The target is YvbK, a putative N-acetyltransferase from Gammaproteobacteria. Its binding site spans a helix, neighbouring strands and loops, mixing nonpolar side chains with several arginines.

Target sequence: MTKDALVVEKVSVSSLPRHLLLQADPEEAFIEVYPDDGIGLSARLDGEIVGACVLGGSRHHGELELLNIAVMPALQKRGVGTCLLETAINTAREHSYQHLVLGTGTFGYQLSFYQRHGFRVIEVQRDYFTQHYARPLFENGIQHRDRLWLAFDLSTMLGK

Starting design, an 87-residue minibinder: RTLVELLREYAKENGIELEEFENEDEDDDDDDVLYSYTFNVGDKLFVLIDFEGGDDDDDGDPDDNTNLYGENKADADEMREVLLARQ

A model of the two together, with the target as the first chain:
Amino acid sequence: MTKDALVVEKVSVSSLPRHLLLQADPEEAFIEVYPDDGIGLSARLDGEIVGACVLGGSRHHGELELLNIAVMPALQKRGVGTCLLETAINTAREHSYQHLVLGTGTFGYQLSFYQRHGFRVIEVQRDYFTQHYARPLFENGIQHRDRLWLAFDLSTMLGK
Amino acid sequence: RTLVELLREYAKENGIELEEFENEDEDDDDDDVLYSYTFNVGDKLFVLIDFEGGDDDDDGDPDDNTNLYGENKADADEMREVLLARQ
Repeated sequence: MTKDALVVEKVSVSSLPRHLLLQADPEEAFIEVYPDDGIGLSARLDGEIVGACVLGGSRHHGELELLNIAVMPALQKRGVGTCLLETAINTAREHSYQHLVLGTGTFGYQLSFYQRHGFRVIEVQRDYFTQHYARPLFENGIQHRDRLWLAFDLSTMLGK
Repeated sequence: RTLVELLREYAKENGIELEEFENEDEDDDDDDVLYSYTFNVGDKLFVLIDFEGGDDDDDGDPDDNTNLYGENKADADEMREVLLARQ
């Protein structure tokens, strides 16, 4: 894959394909309530959307939330997610947020992915997936129950 | 001793069940392996995350590789102190 073929751009949240967002979060009710004033990111390869990210929500002062990050299955682990996440971090920094926050499970690929990119756990949220999802969520045959709340510290402007 | 080793001893002595996960099958460059350990002490829930690879023996910031978390910072700090005091 050439560098010039993958383009990440800011777009409206409503322009992002629903089927792609459902790849990362299968709960349709959450996708339907993404904030209107959120920021969408599209990753395109040769003009085709292959990944998406949704930023929004301001539950505490200085925080931006990564609500969804999705990459088409055939293109996973090829750098698309990294490009989206790095763009999300830069976007949060450009808008002067102090933290970029997100939730993920206590195990799985996404936990490793976020930790490698500098996110650190700040809270454990008991029974989140069993209380807030209509159906049990499984990864590799193991049910997700508790959610980890992670943060990327944007307050260090020197990149530390 | 590592924080994981201290946790295993504490759990054994106190009858605490550790739910252990080896996370993410890597391709052919398994430099880093992430382990997570979920457990309860009384009514408090904790998760220990460990980036154990064996290839980073002196990278200068071990806090980036292993830490203990709880439902709030105070719980996590208290539990971490309990484990570290066992050295």

All structures and binding effects here are computed, not measured. Each trial edits the reference, meaning the best binder so far, and is compared with it.

In trial 1, p.Asp64Glu seems inconsequential for predicted binding. The longer acid in this binder loop loses the salt bridge to target Arg120, while binder Glu26 gains contact with target Tyr109. The bridge may be dispensable, and the reference stands.

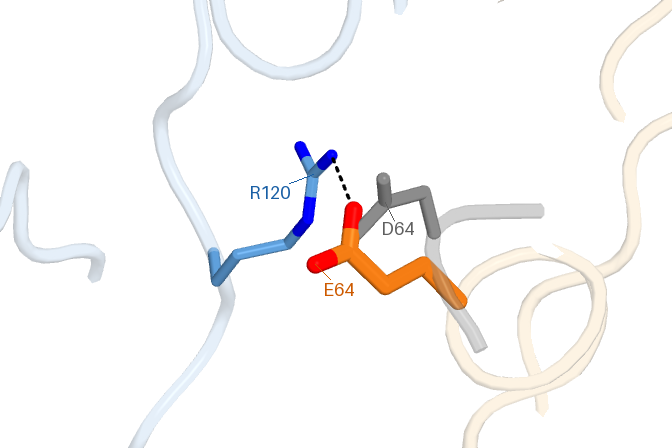
The p.Asp64Glu edit near target Arg120, with the old side chain gray, the new one orange and target residues blue. The close-ups each come from a single predicted structure, whose polar contacts are dashed; the description keeps to bonds found in a majority of the models.

For trial 2, the model suggests that p.Phe21Leu + p.Tyr69Trp hinders recognition of the target. In the reference, binder Phe21 in strand 1 rests on target Phe107 and Ile142, and binder Tyr69 in strand 4 on target Val121. The variant has no reliable pose, so the loss cannot be traced to either the smaller leucine or the bulkier tryptophan.

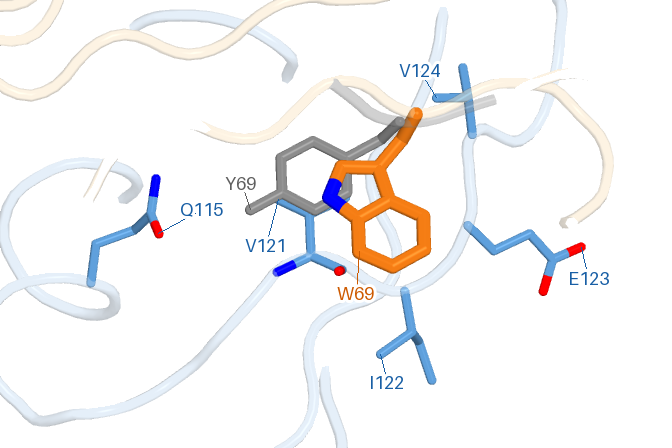
The p.Tyr69Trp edit with target Gln115, Val121, Ile122, Glu123 and Val124.

Trial 3, p.Val47Phe, brings no clear change in predicted binding. The ring, in binder strand 3, keeps valine's contacts with target Val124 and Leu148 and also reaches Thr106. There appears to be room for bulk but little reward, and valine stays.

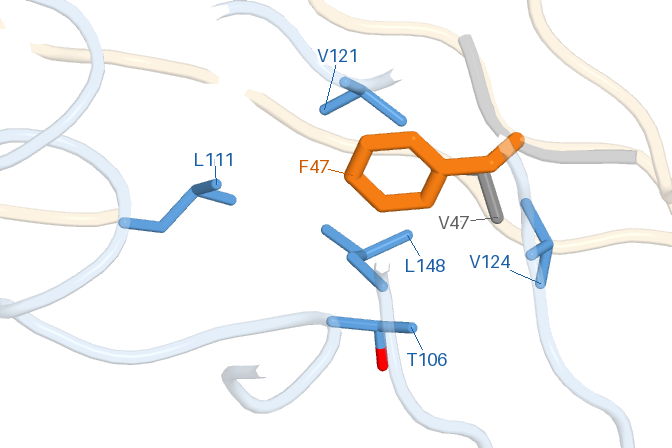
The p.Val47Phe edit with target Thr106, Val124 and Leu148.

In trial 4, p.Glu24Ile + p.Asp64Asn likely ties with the reference on modelled binding. Binder Glu24 only grazes target Tyr109 and Ser112, and isoleucine grazes just the tyrosine. Neutral Asn64 gives up the bridge to target Arg120, again suggesting that it matters little. Neither edit is kept.

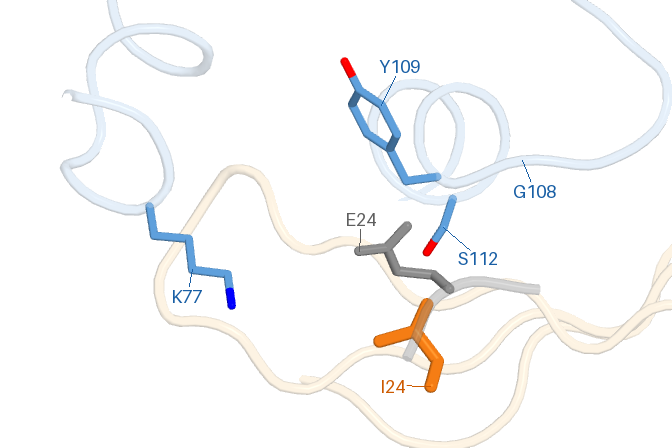
The p.Glu24Ile edit with target Lys77, Gly108, Tyr109 and Ser112.

In trial 5, the p.Asp32Trp + p.Phe51Leu variant wins on predicted affinity and becomes the reference. In binder strand 2, Asp32 has no lasting contact, whereas tryptophan brushes target Arg116. The loop residue at 51 loses its own light touch on that arginine. Aromatic rings can lie against arginine, but these faint contacts hardly explain the gain, and neither edit is tested alone.

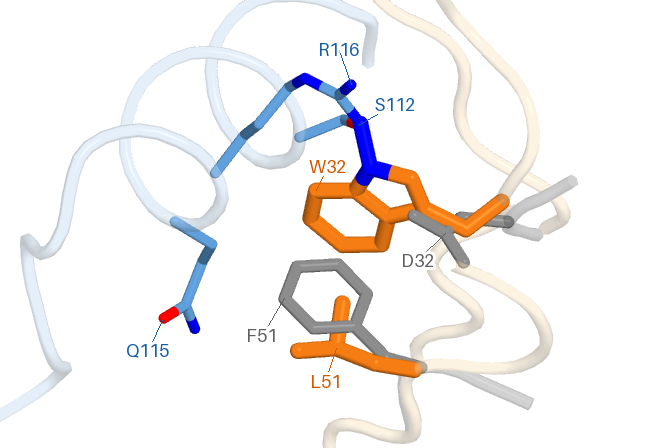
The p.Asp32Trp + p.Phe51Leu edits with target Ser112, Gln115 and Arg116.

After p.Asp29Glu + p.Leu34Glu in trial 6, the expected affinity is lower. Binder loop position 29 stays clear of the target with either acid. In strand 2, Leu34 lies against the target helix at Leu111, Ser112 and Gln115; glutamate still packs against the first two and hydrogen-bonds to the last two. Partly burying a charge may cost more than those bonds return.

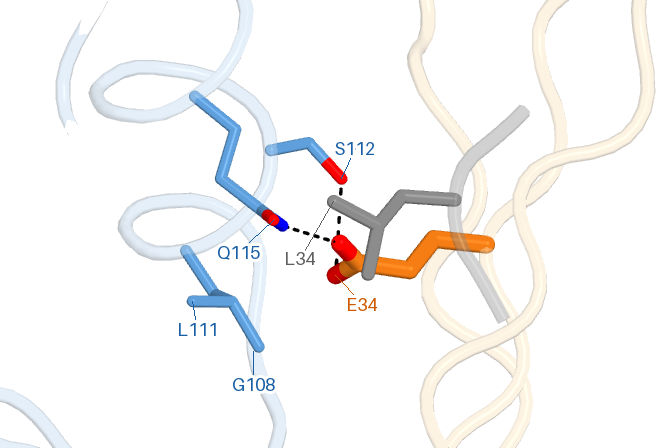
The p.Leu34Glu edit with target Gly108, Leu111, Ser112 and Gln115.

In trial 7, p.Phe21Met + p.Ile49Gln appears strongly unfavorable to predicted binding. The binder gives up the ring that meets target Phe107 and Ile142, along with the strand 3 isoleucine that meets target Leu111 and Gln115. No dependable pose emerges. Weaker nonpolar packing at either position is a plausible cause.

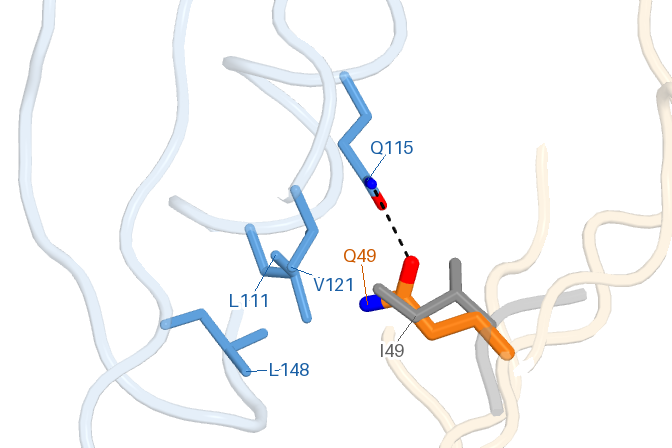
The p.Ile49Gln edit with target Leu111, Gln115, Val121 and Leu148.

For trial 8, the model suggests that p.Asp28Glu + p.Leu34Gln weakens recognition. Binder loop position 28 goes from no stable contact to skimming target Arg78. Gln34, like the glutamate before it, packs against target Leu111 and Ser112 and hydrogen-bonds to Ser112 and Gln115, and binder Val47 picks up target Thr106. These contacts do not explain the decline.

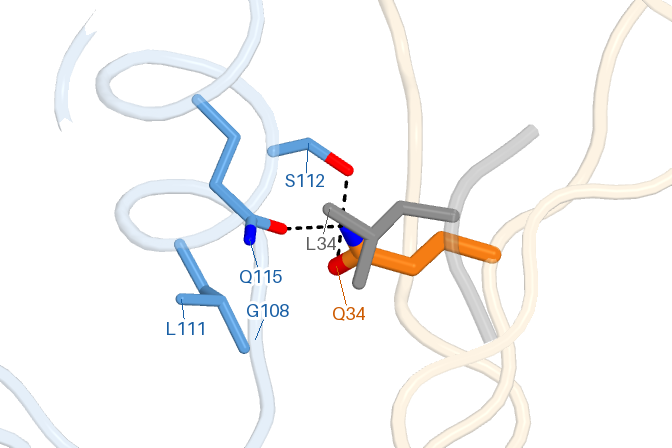
The p.Leu34Gln edit with target Gly108, Leu111, Ser112 and Gln115.

Trial 9, p.Phe21Tyr + p.Asp25Glu, brings a decrease in computed binding. Tyrosine keeps the contacts with target Phe107 and Ile142, while binder position 25, also in strand 1, leaves target Ser112 for a salt bridge with Arg116. The added hydroxyl may suit the nonpolar patch poorly, or the longer acid may sit less well on the helix.

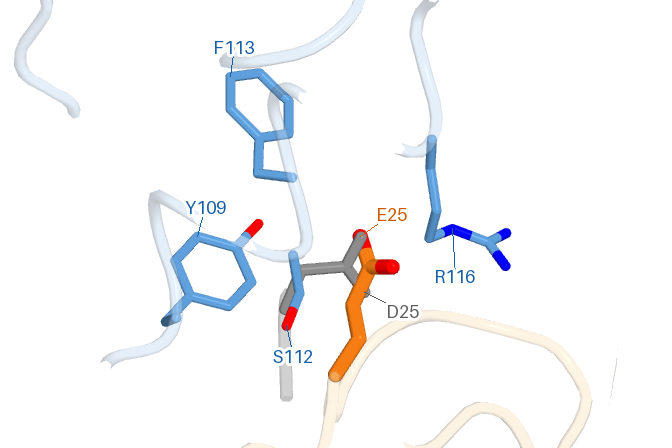
The p.Asp25Glu edit with target Tyr109, Ser112, Phe113 and Arg116.

In trial 10, p.Leu34Gln + p.Leu45Val likely beats the reference on modelled binding, and both edits carry forward. Binder Gln34 leaves target Leu111, stays against Ser112 and hydrogen-bonds to Gln115. In strand 3, Val45 keeps target Val124 and Arg126 but drops Asp146. Binder Val47 gains target Thr106, and binder Glu71 loses its bridge to target Arg126. Valine's preference for strands may help, but since Gln34 also features in trial 8 with a different partner, its own effect remains unresolved.

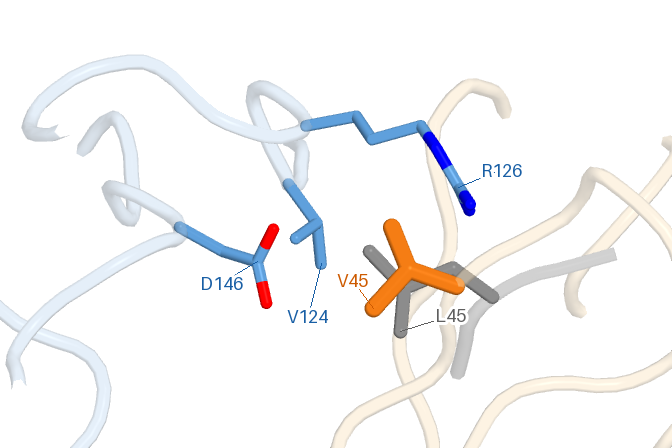
The p.Leu45Val edit with target Val124, Arg126 and Asp146.

In trial 11, the p.Glu26Asn + p.Asn40Asp variant ties on predicted affinity and is set aside. Binder position 26 trades packing and a hydrogen bond at target Lys77 for contact with Tyr109. In strand 2, position 40 turns its hydrogen bond with target Arg126 into a salt bridge. The changes may offset each other, or both may be minor.

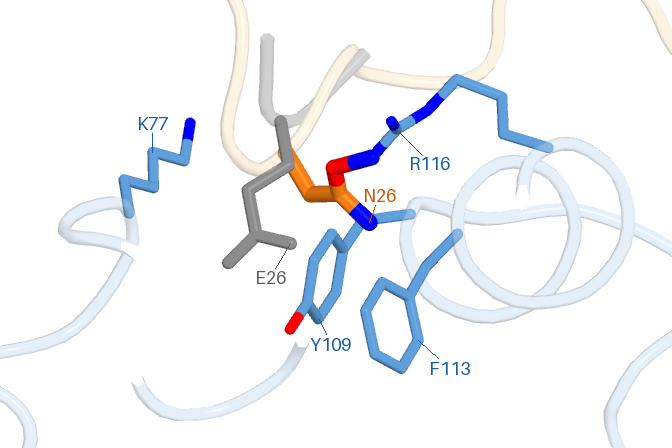
The p.Glu26Asn edit with target Lys77, Tyr109, Phe113 and Arg116.

After p.Asp27Pro in trial 12, the expected affinity is about the same. Proline, at the end of binder strand 1, loses a faint contact with target Arg116, while binder Glu26 gains a hydrogen bond to target Tyr109. The position seems tolerant, and aspartate stays.

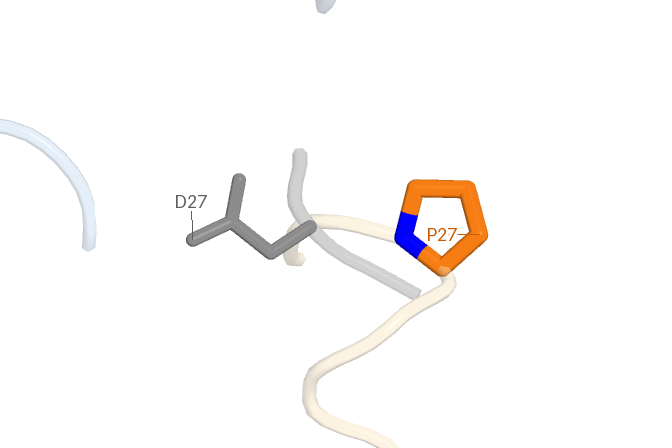
The p.Asp27Pro edit, with the old binder overlaid on the new pose and no target residue near enough to draw.

In trial 13, p.Asp31Val appears strongly favorable to predicted binding and gives the new reference. The aspartate in binder strand 2 has no regular target contact, and valine only brushes Arg116. The gains lie in strand 1: binder Glu19 forms a salt bridge with target Arg145, Asn23 a backbone hydrogen bond with target Ser112, and Asp25 a contact with target Phe113. The effect is probably indirect, with a strand-favoring residue in a long acidic run reducing self-repulsion and helping the neighbouring strand settle.

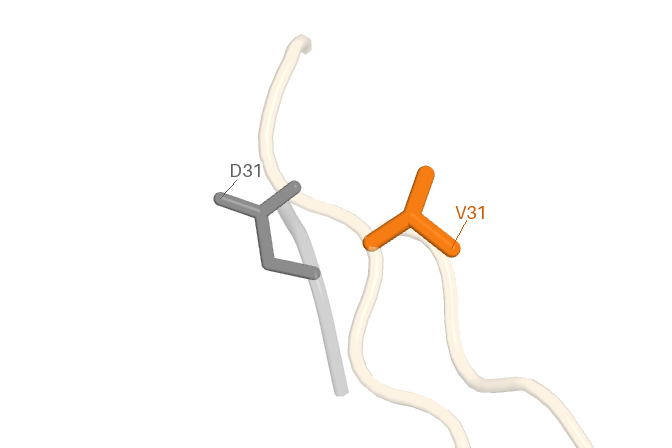
The p.Asp31Val edit, with the old binder overlaid on the new pose and no target residue within drawing range.

For trial 14, the model suggests that p.Asn23Phe + p.Asp28Glu impairs recognition. Binder Asn23 packs against target Phe107 and Gly108 and hydrogen-bonds to the Gly108 backbone and, through its own backbone, to Ser112. Phenylalanine makes neither bond and lies on target Gly108 and Tyr109. Binder position 28 loses its backbone bond to target Lys77. The pose shifts, and new contacts, including a bridge from binder Asp27 to target Arg116, apparently fail to compensate.

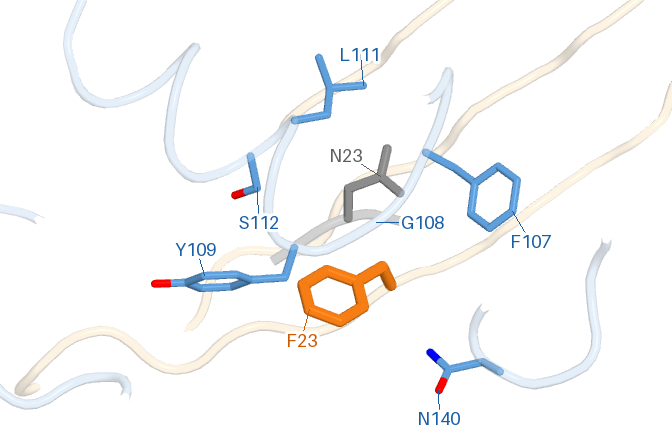
The p.Asn23Phe edit with target Phe107, Gly108, Tyr109 and Ser112.

Trial 15, p.Asn23Phe alone, brings a drop in computed binding. The ring touches target Gly108, Tyr109 and Ser112, but both hydrogen bonds vanish. Binder Asp25 moves toward target Tyr109, losing Phe113 and its backbone bond to Arg116. This edit is thus enough to cause a loss, probably because the small amide holds strand 1 in place.

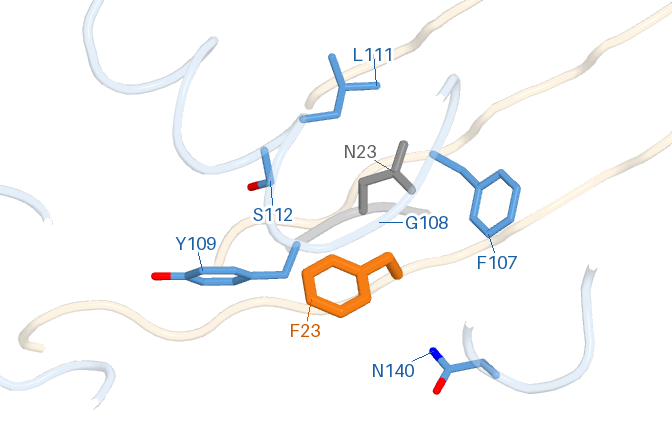
The p.Asn23Phe edit on its own, with target Gly108, Tyr109, Leu111 and Ser112.

In trial 16, p.Thr38Trp + p.Asp77Glu likely loses heavily on modelled binding. Binder Thr38, in strand 2, lightly touches target Thr106 and Asp146, while binder Asp77, in helix 2, makes no persistent contact. The variant's pose is too uncertain to read. Crowding by tryptophan is the likelier explanation, though unproven.

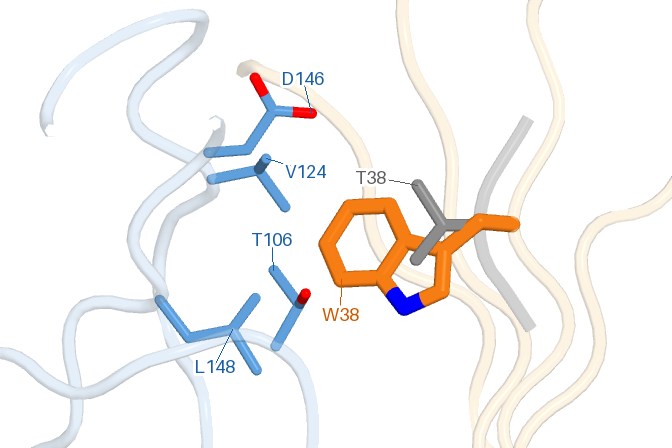
The p.Thr38Trp edit with target Thr106, Val124, Asp146 and Leu148.

In trial 17, the p.Phe21Met + p.Asn23Phe variant loses by a wide margin on predicted affinity. Binder Met21 still reaches target Phe107 and Ile142, while Phe23 again forfeits the hydrogen bonds and Asp25 slips off target Phe113. The loss exceeds that of trial 15, suggesting that flexible methionine is a poor substitute for the ring.

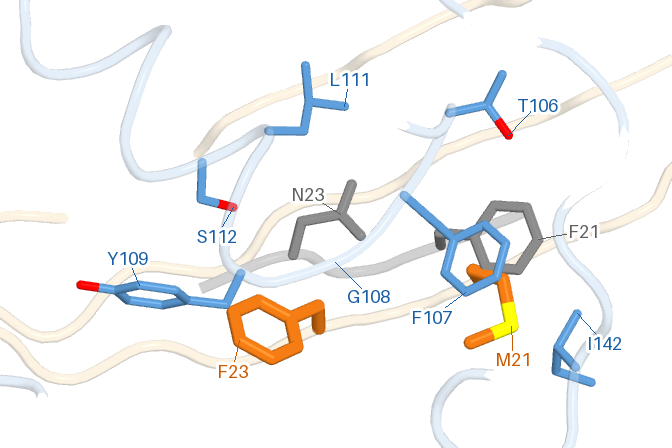
The p.Phe21Met + p.Asn23Phe edits with target Phe107, Gly108, Tyr109 and Ile142.

The best design is the reference from trial 13, carrying p.Asp31Val + p.Asp32Trp + p.Leu34Gln + p.Leu45Val + p.Phe51Leu. It is predicted to bind far better than the start, with a confidently modelled interface.

Final sequence: RTLVELLREYAKENGIELEEFENEDEDDDDVWVQYSYTFNVGDKVFVLIDLEGGDDDDDGDPDDNTNLYGENKADADEMREVLLARQ

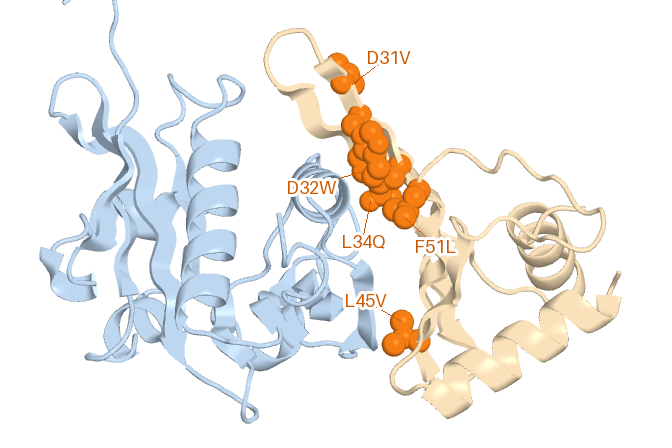
The final complex, with the target pale blue, the binder pale orange and side chains that differ from the start as orange spheres.

Against this target, the predictions favor a binder sheet anchored by Phe21 on target Phe107 and Ile142, with the small polar Asn23 bonded at target Gly108 and Ser112. Binder Trp32 and neutral Gln34 cover the target helix, with Leu51 against target Gln115 and Arg120 in the final model. Nonpolar side chains at binder positions 45 and 47 meet target Val124, and Tyr69 meets target Val121. Binder acids at 19, 25, 26 and 30 pair with target Arg145, Arg116 and Lys77, yet position 31 does much better as valine, and new salt bridges are no guarantee of a gain.

The clearest edit to avoid is phenylalanine at binder position 23. On the weaker evidence of paired edits, the predictions also disfavor replacing Phe21, a charge at 34, a polar residue at 49 and great bulk at 38.